The starting design is a 71-residue minibinder that lays its third and fourth helices against an SGNH hydrolase-type esterase domain-containing protein from Bacillota. All structures and outcomes here are computed predictions, not experimental measurements.

Target sequence: MLLWIITSWRLIMSIHEDFEDCPLQNIIRDGGMMNIFRTIGCIGDSLASGEFEYWDNGQKGYWDFYEYSWGKQIERITGISVTNFSRGGMTAFHMYQEADKQDGPNADIAHLFDPFNLKQGYIIALGVNDLKGKNNLNDLYEGNVGSAKTDICLEDYNKNANTFVGWYAKIIQRIQKMQPHTKFFLVTMPDEGTGNWKEESHAKALHEIADYLKNCYVIDLYHEAPKYDEEFRSKYFCGHMNAMGYLLTAHYFMTYIDWIIRHNVHDFRFVQFIGSDKIPFALGKEAAEKQQQENDKKNAAKEKVLVSGMSND

Starting binder: SIEEEILEALMKIKDEPDEEKVKELQRELARFIKENGYEEALQDVKVMMVERGVADARLARIYQNVVEEIQ

Backbone model:
Amino acid sequence: MLLWIITSWRLIMSIHEDFEDCPLQNIIRDGGMMNIFRTIGCIGDSLASGEFEYWDNGQKGYWDFYEYSWGKQIERITGISVTNFSRGGMTAFHMYQEADKQDGPNADIAHLFDPFNLKQGYIIALGVNDLKGKNNLNDLYEGNVGSAKTDICLEDYNKNANTFVGWYAKIIQRIQKMQPHTKFFLVTMPDEGTGNWKEESHAKALHEIADYLKNCYVIDLYHEAPKYDEEFRSKYFCGHMNAMGYLLTAHYFMTYIDWIIRHNVHDFRFVQFIGSDKIPFALGKEAAEKQQQENDKKNAAKEKVLVSGMSND
Amino acid sequence: SIEEEILEALMKIKDEPDEEKVKELQRELARFIKENGYEEALQDVKVMMVERGVADARLARIYQNVVEEIQ
């Protein structure tokens, strides 16, 4: 009896661990635990902006269907307010440099760093243009993808190195300075099955950033999604994503974020209170640090009570 | 615990088929939490949902609706 019970318990644990290690094994329909968010910001390029390619009389054209972007699909499915900070051709460098502009051609990414326009969480889908765009890696970053430990200055993001990692992290760190509890979901490039080193290098860089910065989690399409080979692309792409590709991507992100929350639920305790009286959006570095300090005191005191206080008497 | 009482209330709301009753129950729970200062306990209910294996999209949505009514 005891051996049978122990053996059965180990089998159940083994089965459970296998499902828990496969974030895209069972695609969900309804957002799951992502529904604890009220607001999400999408930081991206033409794939985030909902750009389609079409053919008319043998000529290729482009059409922006923001209503069919994966961000708007998530909003429709879940009811979460999704704001799109995306533009075709966007890089981490240009996103940081242009997001403070209020007028002109960058209005679609404007106000990203406005402390009154912060979101509870962000999905960041950047890197394709940085690494695969003609001459961009060399022109923007002197040929350097970079690494988190050498390129990220935790104390002052203005001292970050001039690398892809340095500029990508700078976006996150600037937002964290204003609201340290904000969550970030970092989307890797998918594996296209061609052996392109830039796809693997991007995934490695994003994992390093997520390990080095707080409140960052990787949506790892490179390792966990199907290969985006020619058969996959024939179904979900026409140059850019087709309508089915955008919908599939929305479901991948919801499924992955649900998995991330379920496996890290203690990290997500405060998400729905970000921007409330309990955890207000900060209006600057000092306000953000004061709020973080107060939250840390509350969490330490609460954990101490839970550990030491085992009775209500 | 108060966290257990809040979770039980959320699960009862999840089982209610009448959407007008759901809205009323959400407002009543939000008022209860706000009037008694239980907002911090509500953050731990989220953890409890997952650890007890009851978390789903509808329960998370009802939770979100209650939070919005508090604010």

Binder helix 3 runs along the target's helical surface from R262 to F273, while helix 4 covers target D30 to R38 and reaches Q272. Each variant is built on and compared with the incumbent, the best design so far.

## A55→L

Problem: What does leucine do in the loop between these binder helices?

Solution: A55→L gives a large predicted loss. Alanine rests against target M33 and hydrogen-bonds through its backbone to target R262. The variant has no reliable pose, so crowding of this turn is only an inference.

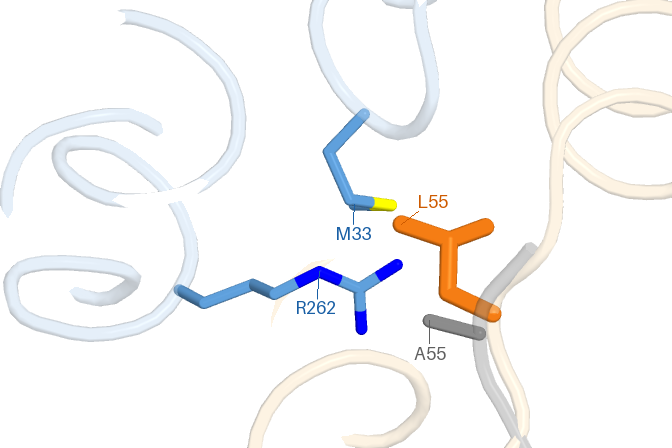
A55→L overlaid on the earlier pose, with the old side chain gray, the new one orange, and target M33 and R262 blue. The close-ups each come from a single predicted structure, whose polar contacts are dashed; the text goes by what most predictions agree on, which may be fewer bonds.

## V47→L

Problem: How does a longer hydrophobic side chain fare in helix 3?

Solution: V47→L is predicted to impair binding severely. Valine nestles among target V265, H266 and R269, a spot that may demand its compact shape. With leucine, the binder cannot be placed confidently.

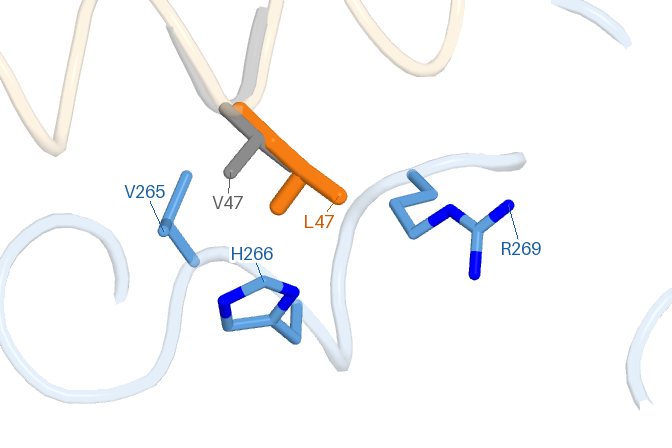
V47→L overlaid on the earlier pose beside target V265, H266 and R269.

## E51→R

Problem: What follows from reversing the charge at binder position 51?

Solution: The predicted effect of E51→R is negative. Arginine, like glutamate, hydrogen-bonds to target H266, and it adds packing there, so the contacts do not explain the loss.

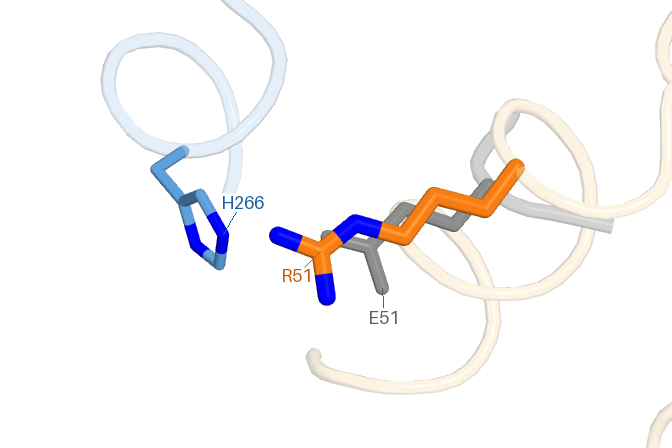
E51→R beside target H266.

## R61→Y

Problem: Can an aromatic ring stand in for arginine on helix 4?

Solution: With R61→Y, the modelled interface deteriorates sharply. Arginine's hydrogen bond to target N35 disappears, and tyrosine only grazes N35 and R38. Binder N65 gains a bond to target R38, but binder A60 also leaves N35, suggesting a loosened hold on this polar patch.

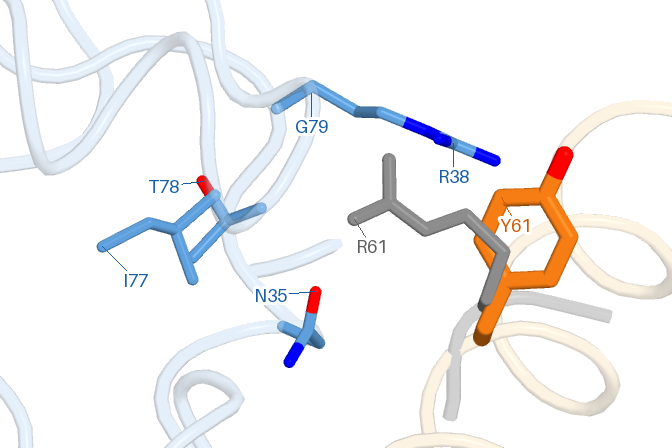
R61→Y near target N35 and R38.

## A55→M

Problem: Does flexible, unbranched methionine suit the binder's loop?

Solution: A55→M has a strongly negative predicted effect. Alanine's fit against target M33 and R262 gives way to an uncertain pose. Taken with leucine, this suggests little room for bulk.

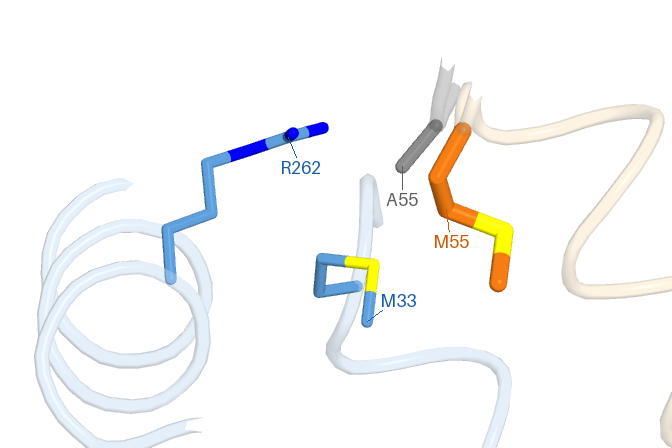
A55→M beside target M33 and R262.

## D44→Q

Problem: What happens when an acid on helix 3 becomes a neutral amide?

Solution: D44→Q brings a large predicted loss. Aspartate forms a salt bridge with target R269, which glutamine cannot reproduce. That pairing probably matters, though the variant offers no trustworthy pose to inspect.

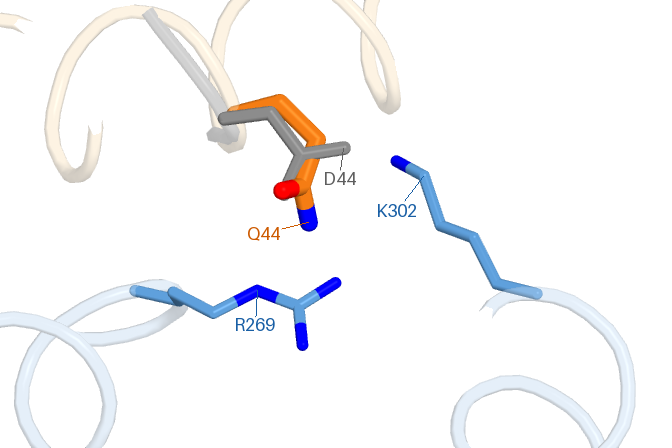
D44→Q overlaid on the earlier pose near target R269 and K302.

## E51→T

Problem: How does a short polar residue serve at binder position 51?

Solution: E51→T is predicted to impair binding greatly. Glutamate reaches target H266, whereas threonine leaves the binder's placement unresolved. Since arginine also loses, glutamate's combination of reach and negative charge may matter.

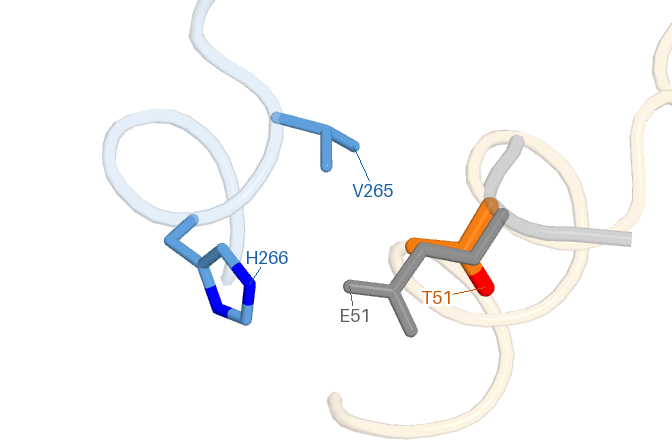
E51→T overlaid on the earlier pose beside target V265 and H266.

## K46→R

Problem: What comes of trading one positive side chain for another?

Solution: K46→R leaves predicted binding about the same and is not kept. Both residues touch target I36 and hydrogen-bond to the backbone of target F268 and R269. Added packing on R269 may offset contacts lost elsewhere with target Q272 and K278.

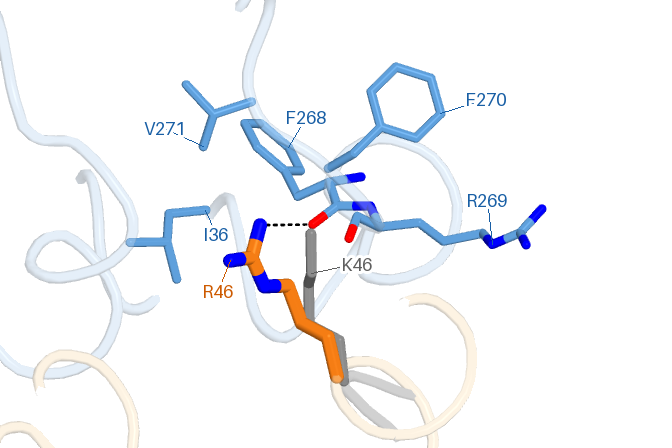
K46→R near target I36, F268 and R269, with the old binder overlaid on the new pose.

## A57→Q

Problem: What does a longer polar residue do near the start of helix 4?

Solution: The modelled interface deteriorates badly with A57→Q. Glutamine keeps alanine's contacts with target D30 and G32, adding N35 and a hydrogen bond to the G31 backbone. However, binder E39 and E51 lose their partners, hinting that the extra bulk shifts the binder.

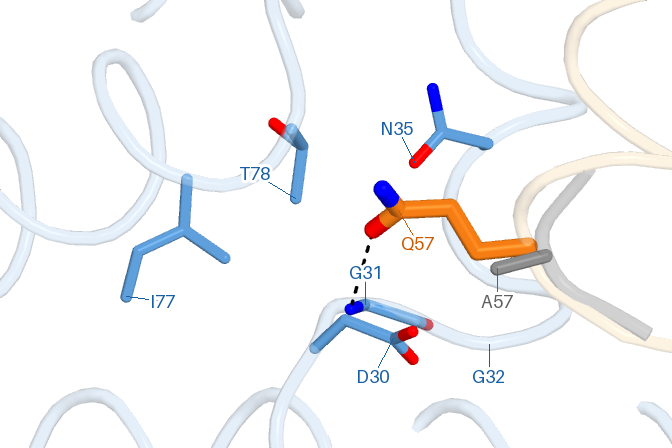
A57→Q among target D30, G31, G32 and N35.

## Y63→L

Problem: What if a tyrosine on helix 4 shrinks to leucine?

Solution: Y63→L is predicted to improve binding and becomes the incumbent. Tyrosine leans on target Q272, while leucine has no consistent target contact. Binder M49 now meets target M33, but binder E51 and Q71 lose hydrogen bonds, so the contacts do not readily explain the gain.

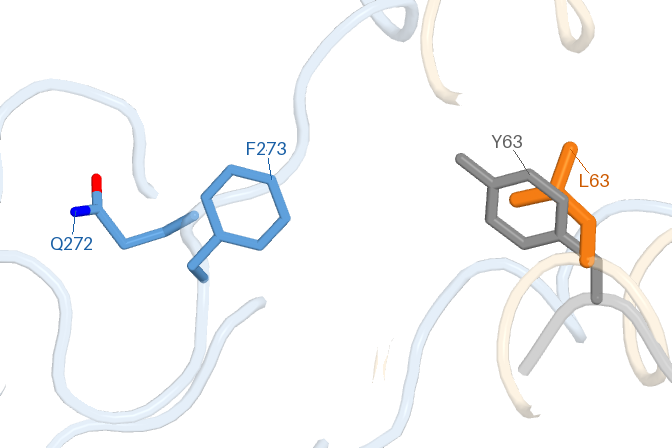
Y63→L beside target Q272 and F273.

## V50→F

Problem: How does a large hydrophobic ring sit at binder position 50?

Solution: V50→F produces a steep predicted loss. Phenylalanine touches target M33, R262 and V265, as valine does, but binder K46 and M49 lose their packing on target I36 and M33. The ring may prop the surfaces apart.

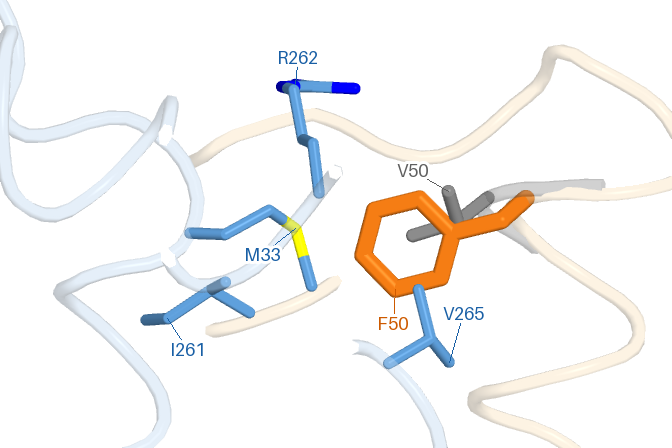
V50→F among target M33, R262 and V265.

## R61→K

Problem: Can lysine take arginine's place on helix 4?

Solution: The predicted effect of R61→K is roughly neutral, and the incumbent stays. The hydrogen bond to target N35 becomes a packing contact. Set beside tyrosine, this suggests that a flexible, positive side chain matters more than that bond.

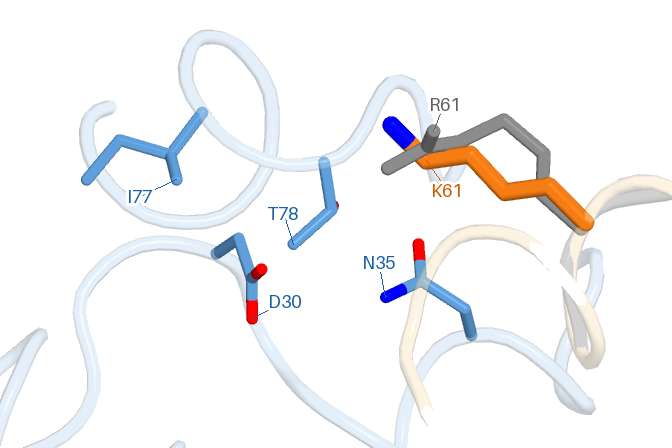
R61→K near target D30, N35 and T78.

## V47→H

Problem: What does a polar ring do at binder position 47?

Solution: V47→H causes a large predicted loss. No dependable pose replaces valine's fit among target V265, H266 and R269. Histidine and leucine differ chemically but both exceed valine in size, pointing to a space limit.

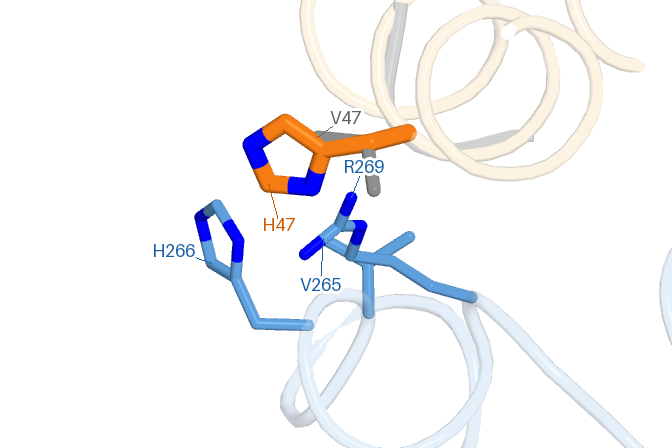
V47→H overlaid on the earlier pose beside target V265, H266 and R269.

## A57→R

Problem: How does a long, positive side chain fare at binder position 57?

Solution: A57→R is predicted to impair binding heavily. Arginine retains target D30 and G32, touches N35 and bonds to the I77 backbone, but binder R61 loses its hydrogen bond to N35. As with glutamine, new contacts seem to displace existing ones.

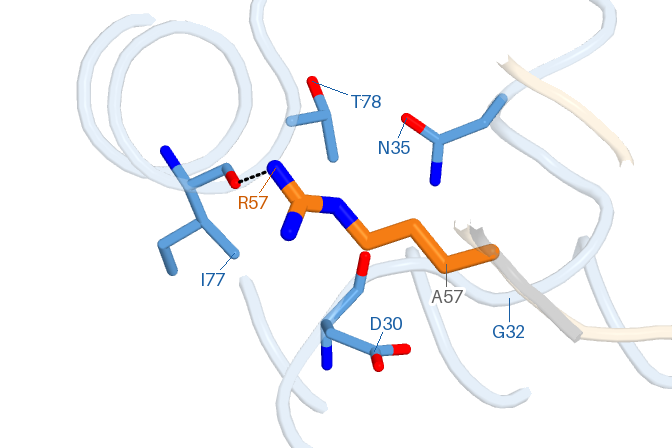
A57→R near target D30, N35 and I77, with the old binder overlaid on the new pose.

## N65→L

Problem: What happens when an amide on helix 4 turns hydrophobic?

Solution: N65→L makes little predicted difference and is not carried forward. The incumbent's asparagine hydrogen-bonds to target R38, while leucine finds no lasting partner. That bond may be dispensable, or offset by new helix 3 packing on target R269 and F273.

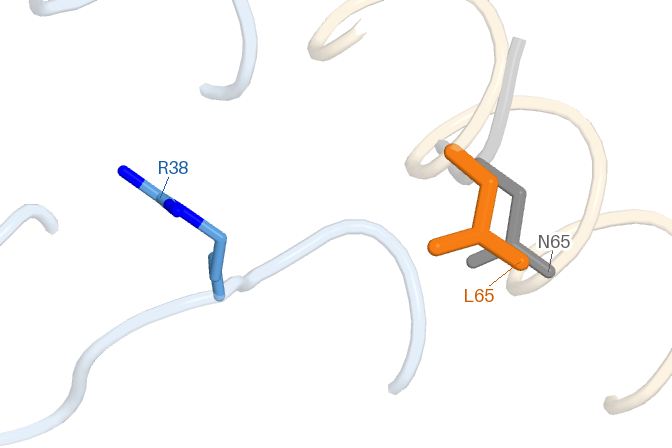
N65→L beside target R38.

## Q64→N

Problem: What does shortening the amide at binder position 64 by one carbon do?

Solution: Q64→N yields a predicted gain and joins Y63→L in the incumbent. Glutamine simply rests on target R38. Asparagine hydrogen-bonds to the target backbone at N35, I36 and F37, and also to R38 and Q272. The shorter side chain apparently sets its amide, both donor and acceptor, at a suitable depth among these polar groups.

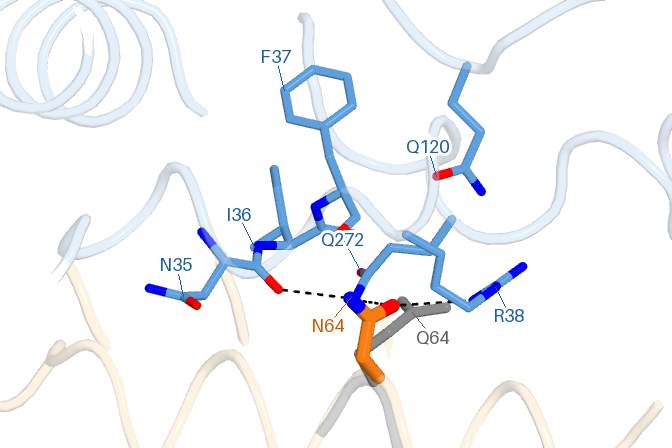
Q64→N among target N35, I36, F37, R38 and Q272.

## What the target wants

The overall best design carries Y63→L + Q64→N, with a confidently modelled interface and a large predicted gain over the start.

Final binder: SIEEEILEALMKIKDEPDEEKVKELQRELARFIKENGYEEALQDVKVMMVERGVADARLARILNNVVEEIQ

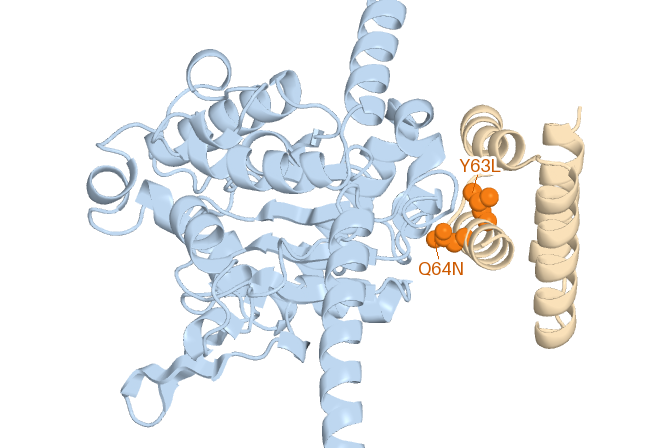
The final complex, with the target pale blue, the binder pale orange and the side chains of Y63→L + Q64→N as orange spheres.

On binder helix 3, the predictions favor aspartate at 44 opposite target R269, lysine or arginine at 46 to bond with the target backbone, and compact valines at 47 and 50. They also prefer glutamate at 51, although its bond to target H266 is absent from the final design.

In the binder's loop and helix 4, they favor alanine at 55 and 57, a flexible positive residue at 61, leucine over tyrosine at 63, and asparagine at 64 to engage the target backbone from N35 to F37. Position 65 appears more tolerant.

The predictions argue against neutralizing binder D44, placing tyrosine at 61, or adding bulk at 47, 50, 55 or 57, even where a larger side chain makes new contacts.